# Designing a minibinder against a BadM/Rrf2 family regulator

The target, a BadM/Rrf2 family transcriptional regulator from Alphaproteobacteria (possibly one domain of the protein): MRLTNRTDIAVRTLMYLAIHDDRIVPIDEIVEKTASHRSQVVAAVQKLRKTGYIKSTVGRSGGVALDRDPGDIRISSIVKLIEPDFFLTECHEKNCAARCTFYTACQLRSALDGALEAFFAALSRVTLADLVDNKNELLTAIDGSRSRNTPEMMR

The starting design, an 89-residue minibinder: GRRERARLGASILIAARHLGLISDDAFDRQLAAVARRYGLPIDSVLDVSLATLRRIAERLRQDGPAVLRLLFPDARDEAEVRRRQRGYF

Structure prediction before any mutation:
Amino acid sequence: MRLTNRTDIAVRTLMYLAIHDDRIVPIDEIVEKTASHRSQVVAAVQKLRKTGYIKSTVGRSGGVALDRDPGDIRISSIVKLIEPDFFLTECHEKNCAARCTFYTACQLRSALDGALEAFFAALSRVTLADLVDNKNELLTAIDGSRSRNTPEMMR
Amino acid sequence: GRRERARLGASILIAARHLGLISDDAFDRQLAAVARRYGLPIDSVLDVSLATLRRIAERLRQDGPAVLRLLFPDARDEAEVRRRQRGYF
């Protein structure tokens, strides 16, 4: 399994929408406030919309909002949705099983498989609601991070 | 039940994407279709074990067409299955 920046951006997008659950959020606002590349946010939004996690509204007042309760969104599900590679013991290439030989590799595979199971078990206990449990503290952190990277500090 | 069938479909899609047998876009479309077919939230459909994913991946390496057929339980023959499979790539 390989965790990518795609997962981080998708989770940040979902967290921002959960914090601002009272309105439609423009995509450019998500890009600005999460300090993410616009194309990566757009790609995450498209994938999350296609699979029913968020809904979108078109037009100049358009944007996105959650289409599910944050308490019903498991972070383990987001990882499974986003990441194409889900074996630590397999090579990141398609024919890794044919390249893994010998009993020493089997013991390492068993240990890494156990670690991966523990990883997903831990993530299955974490919901989007858990990640945004303190909205006020998260809002302060987000604004502080953006101030370091945006012209807002120059006002 | 329907939950088990949906999770089997999701497991096949996750494993197929991992093996490069379907595109990421086809994965998204077909995963959403599985959730709709069985009337289940996408999050519940993705609640599949690593052991199941490993078993499905091995079966796909052995006989991909037979395993992919399980995504189309309403197909009447192999020709329809192959037509639907071509839409994944």

The site on the target has a basic patch at R6, K47 and K50, a region around Y53, R74 and S77, a loop from E83 to F87, and a helix bearing D113, L116, E117 and F120. Binder helix 2 faces the basic patch, helix 3 lies against Y53 and S77, helix 1 meets the loop, and helix 4 spans the loop and the neighbouring helix.

No assay was performed, so every structure and every effect on binding is a model's prediction. Each design makes substitutions in the binder and is compared with the template, the best design up to that point.

## An outlying loop and helices 1 and 2

Under the R76P substitution, interaction with the target is predicted to be strongly disfavoured. Binder R76 lies in a loop with no lasting target contact, and the variant cannot be placed reliably on the target. Lost contacts do not explain this, although proline's restricted backbone may disturb the binder's own fold.

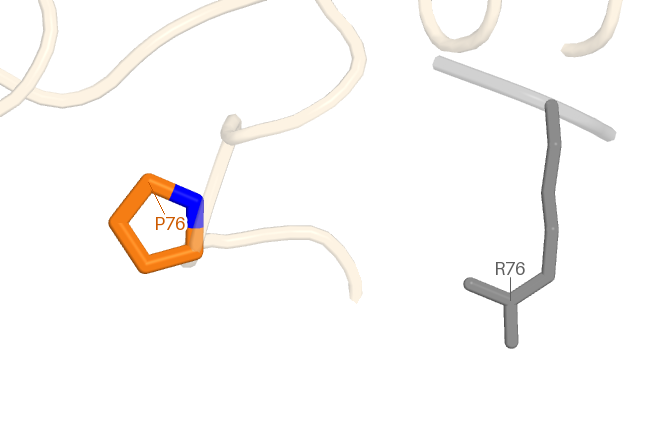
R76P is overlaid on the template's pose, with the old side chain gray and the new one orange; target residues, blue in these close-ups, are too distant to appear. In every panel, a dashed line is a polar contact in that particular model; the text follows the consensus of the predictions, so the two can differ.

As a result of D28W in helix 2, much of the predicted affinity is lost. The aspartate rests against target K47 and K50 and forms a salt bridge with K47. Tryptophan reaches target T51, L81 and I82 but cannot pair with a charge, and binder D24 also loses its bridge to target R6. Added nonpolar contact seems a poor exchange for charge pairing on this basic patch.

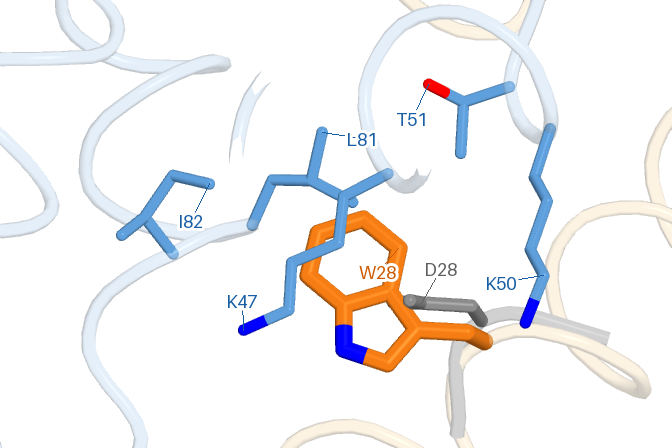
D28W is shown with target K47, K50, T51, L81 and I82.

Against the template, H18V in helix 1 is predicted to perform far worse. The histidine hydrogen-bonds to target D85 and the backbone of P84 while lying against F86 and F87. Valine, short and unable to make side-chain hydrogen bonds, keeps no consistent contact, and the binder adopts a different pose. The histidine probably helps position it on the loop.

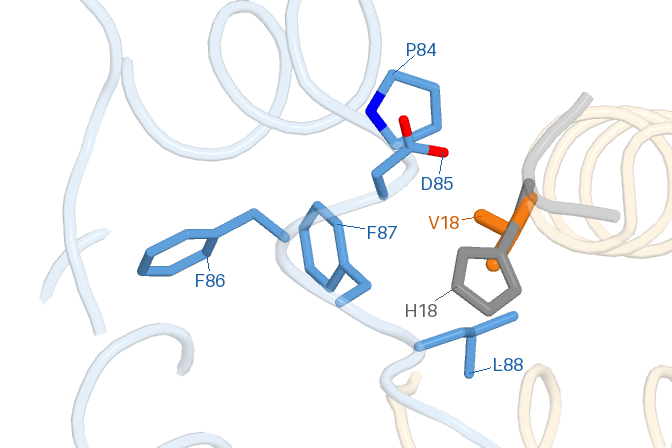
H18V is shown with target P84, D85, F86, F87 and L88.

## Helices 3 and 4 and the loop between them

With I42V in helix 3, interaction with the target is predicted to be favoured. Isoleucine contacts target Y53, whereas valine, one carbon smaller, contacts both Y53 and T51. Binder P41 also comes to rest on target R68, suggesting that the smaller side chain lets this end of the helix settle more closely. This design becomes the template.

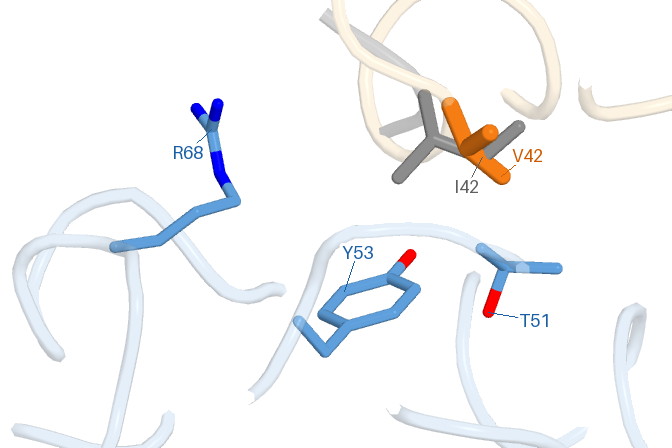
I42V is shown with target T51, Y53 and R68.

V42E, at the same position, brings a large loss of predicted affinity. Valine's fit against target T51 and Y53 gives way to a complex too uncertain to interpret. A longer, charged side chain is presumably hard to accommodate where a compact hydrocarbon sits well.

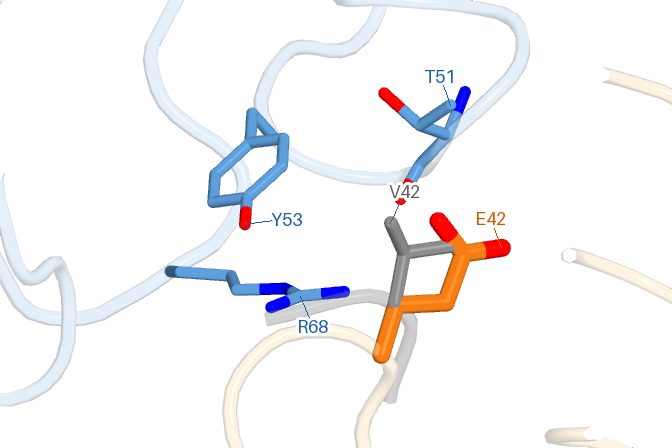
V42E is shown with target T51, Y53 and R68.

R54Y in helix 4 is expected to fall far short of the template. The arginine lies against target F87 and forms salt bridges with D113 and E117. Tyrosine has no positive charge to offer these acids, a plausible cause, though the variant yields no dependable pose in which to check.

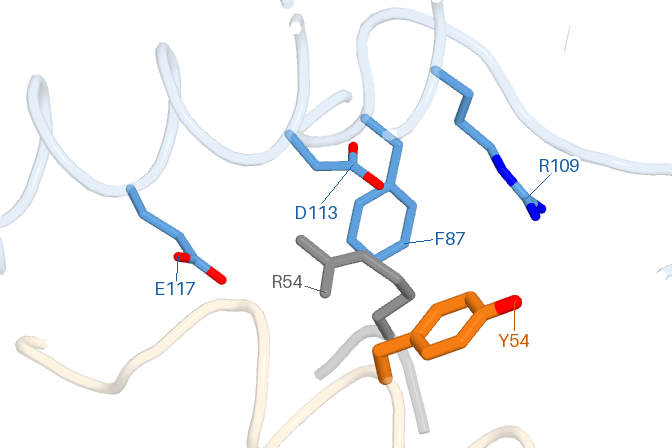
R54Y is overlaid on the template's pose beside target F87, R109, D113 and E117.

Under D43N in helix 3, the modelled interaction is strongly disfavoured. The aspartate hydrogen-bonds to target Y53, S77 and the backbone of R74, and forms a salt bridge with the R74 side chain. Asparagine retains only contact with Y53 and makes a new hydrogen bond to the backbone of target D72. Since the two side chains are nearly the same shape, the carboxylate itself appears to hold this network together.

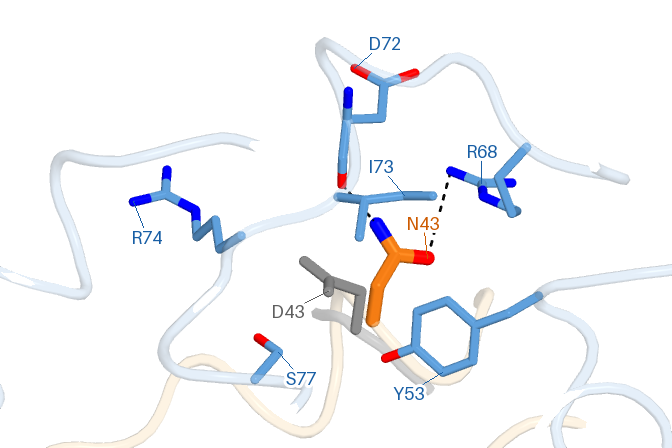
D43N is shown with target Y53, D72, I73, R74 and S77.

As a result of S44A/L53I, predicted affinity is gained. In helix 3, serine only grazes target R74, and alanine has no regular contact. In helix 4, leucine rests on target F87, while isoleucine just brushes L88. These contacts do not account for the gain, and neither substitution can be credited alone. Both pass into the template.

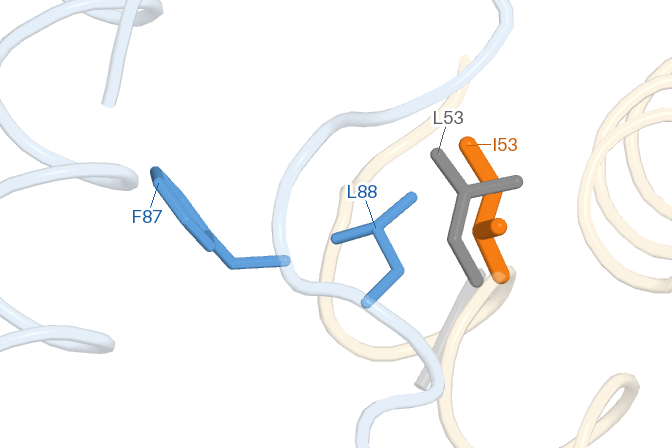
L53I, from the S44A/L53I design, is shown with target F87 and L88.

D47R, in the loop after helix 3, is predicted roughly to match the template. The aspartate makes only marginal contact with target K80. Arginine hydrogen-bonds to the backbone of target D72 and lies against R74, but this brings two positive charges together, and binder D43 loses its hydrogen bond to target S77. Gains and costs may cancel, and the template keeps D47.

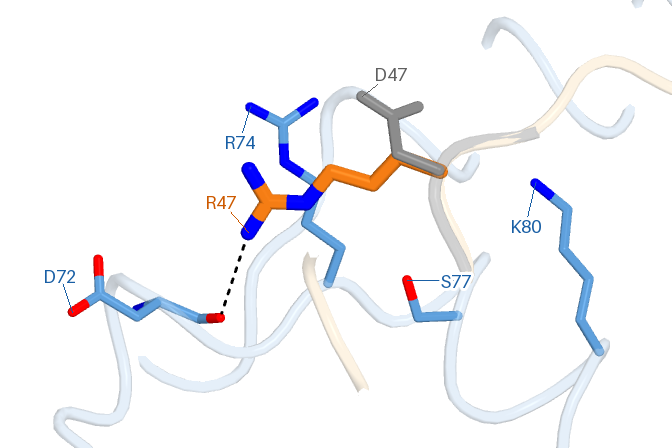
D47R is shown with target D72, R74, S77 and K80.

## Around the target's phenylalanine loop and adjacent helix

With H18N/R54I, interaction with the target is predicted to be disfavoured. Asparagine stays on the target loop, exchanging histidine's hydrogen bond to the P84 backbone for one to the F86 backbone. Isoleucine touches target H92 and D113 but forfeits arginine's salt bridges with D113 and E117. The missing charge would fit the R54Y result, although the effects of the two substitutions cannot be separated.

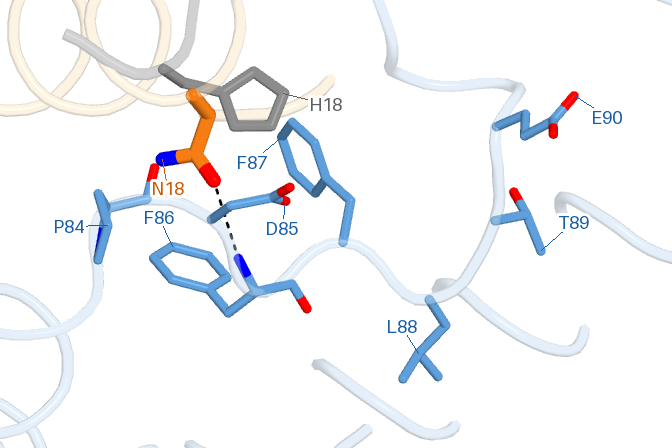
H18N, from the H18N/R54I design, is shown with the target segment from P84 to E90.

Through L19K in helix 1, predicted affinity is neither appreciably gained nor lost. Leucine has no persistent target contact, and lysine adds a salt bridge with target E90. An ion pair at the rim of an interface competes with water and may contribute little. The template is unchanged.

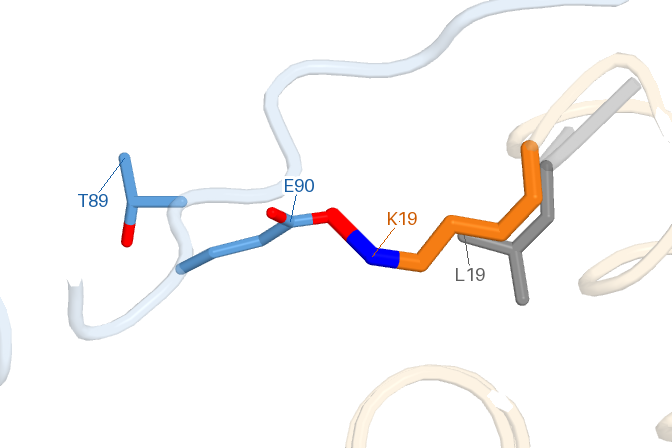
L19K is shown with target T89 and E90.

The V48W/A51Y design is predicted to underperform the template by a wide margin. Binder V48, in the loop before helix 4, and A51, within that helix, hydrogen-bond through their backbones to target K80 and E117, respectively. With both aromatic residues present, no trustworthy pose emerges. Large rings may crowd a place where the backbone approaches the target closely, but either substitution could be responsible.

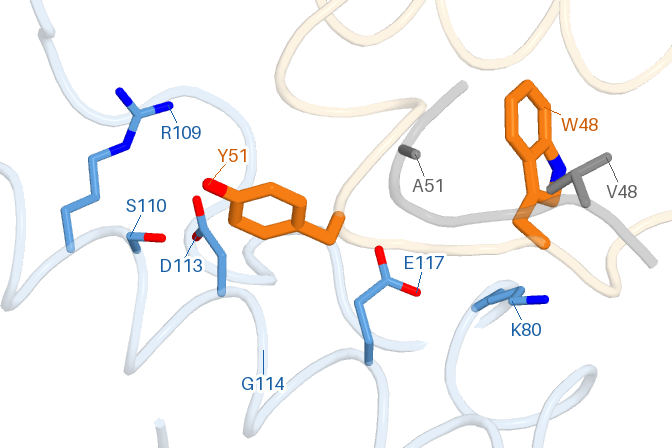
V48W/A51Y is overlaid on the template's pose beside target K80, R109, D113 and E117.

Under L50P, interaction with the target is expected to be favoured. Leucine sits against target L116, E117 and F120; proline keeps these contacts and adds F86. Binder I53 now also reaches F86, and binder R54 lies against target R109 despite their like charges. Position 50 is at the start of helix 4, where proline is generally well tolerated, and its compact ring may allow a closer fit to the hydrophobic patch. P50 is carried forward in the template.

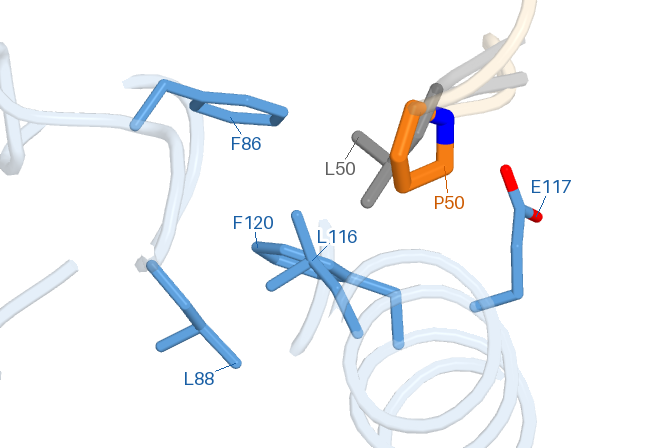
L50P is shown with target F86, L88, L116, E117 and F120.

R17D in helix 1 causes a large loss of computed affinity. The arginine sits near the like charge of target K47, but it hydrogen-bonds to the backbone of target K80, L81 and E83 and rests on P84. Aspartate is too short and lacks the donors to bind backbone carbonyls, and it scarcely reaches E83 and P84. Binder I14, H18 and I53 also lose contacts with the target's F86 or F87. The backbone hydrogen bonds appear to outweigh any repulsion from K47.

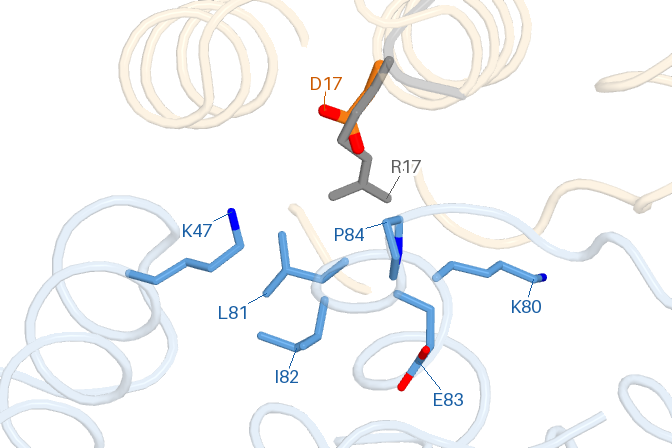
R17D is shown with target K47, K80, L81, E83 and P84.

## The polar surfaces facing helices 3 and 4

D43T is predicted to perform worse than the template. Threonine's hydroxyl preserves a hydrogen bond to target S77 and the residue gains one to the D72 backbone, but the hydrogen bond to Y53 and the salt bridge with R74 disappear. Keeping the S77 bond may explain why the penalty is milder than for asparagine. Both results point to a need for the carboxylate.

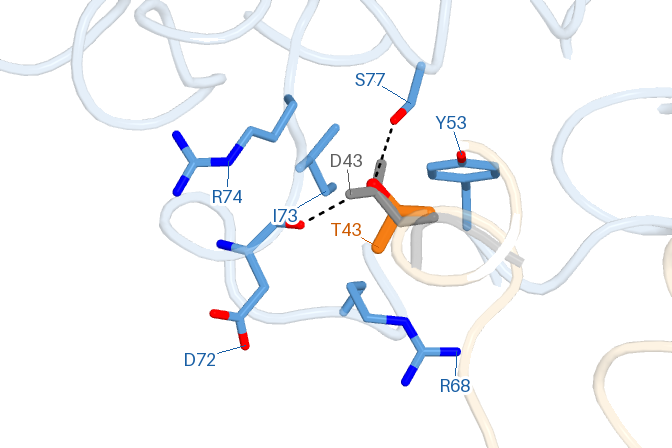
D43T is shown with target Y53, D72, I73, R74 and S77.

With L46D in helix 3, the predicted interaction is strongly disfavoured. Leucine lies against target S77 and makes a backbone hydrogen bond to K80. Aspartate keeps both and adds a salt bridge with target R74 and hydrogen bonds to S76 and S77. However, binder F27, P41 and V42 lose their contacts with target L81, R68 and Y53, respectively. The new polar bonds probably fail to repay this lost packing and the cost of stripping water from a charge.

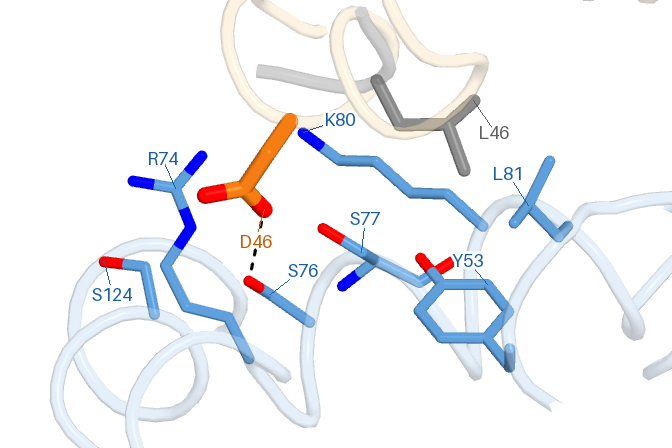
L46D is shown with target Y53, R74, S76, S77, K80 and L81.

As a result of R54N/R61K in helix 4, predicted affinity is lost. R54 contacts target F87 and R109 and forms a salt bridge with D113, which asparagine hardly reaches. Binder I53 also parts from target F86 and F87. Neither arginine nor lysine at position 61 engages the target consistently here. The contacts suggest position 54 as the cause, though this pair does not isolate it.

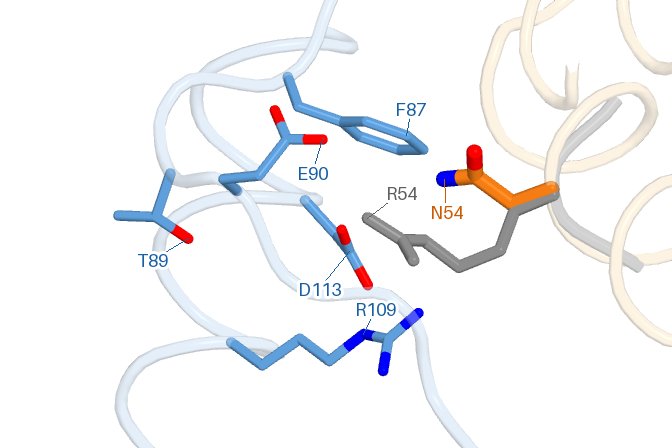
R54N, from the R54N/R61K design, is shown with target F87, R109 and D113.

## What the target asks of a binder

The best design carries I42V, S44A, L50P and L53I. It is predicted to bind far better than the starting design, and its interface is modelled with confidence.

Its sequence: GRRERARLGASILIAARHLGLISDDAFDRQLAAVARRYGLPVDAVLDVSPATIRRIAERLRQDGPAVLRLLFPDARDEAEVRRRQRGYF

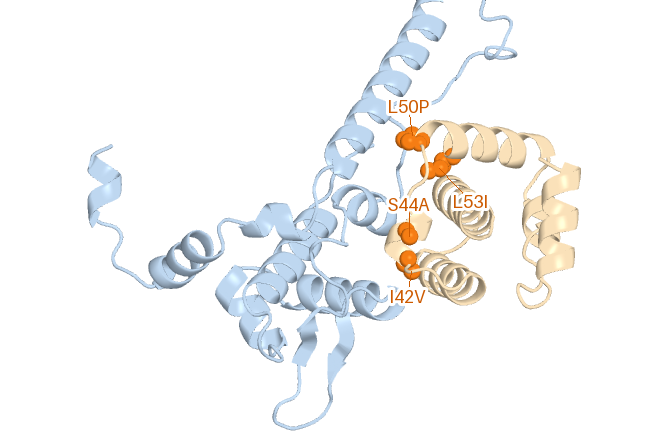
The final complex is shown with the target pale blue, the binder pale orange and the side chains that differ from the start as orange spheres.

The predictions favour keeping a set of polar anchors on the binder. R17 reaches the target backbone at K80, L81 and E83, and H18 hydrogen-bonds to the phenylalanine loop. D28, supported by D24 and D25, complements the target's basic patch. D43 supplies a carboxylate to target Y53, R74 and S77. R54 offers a long, positive side chain to target D113, and every design that replaces it fares worse, although two of them carry a second substitution.

Between these anchors, the predictions favour compact nonpolar residues: valine at 42 against target T51 and Y53, leucine at 46 against S77, and proline at 50 against F86, L116 and F120. A44 and I53 are supported only as a pair, and positive charges at 19 and 47 make little difference.

The predictions argue against removing the anchors' charges or hydrogen bonds, placing acids at 42 or 46, putting large aromatics at 28 or at 48 and 51 together, and introducing proline at 76. Throughout, a new contact has to be weighed against those it displaces.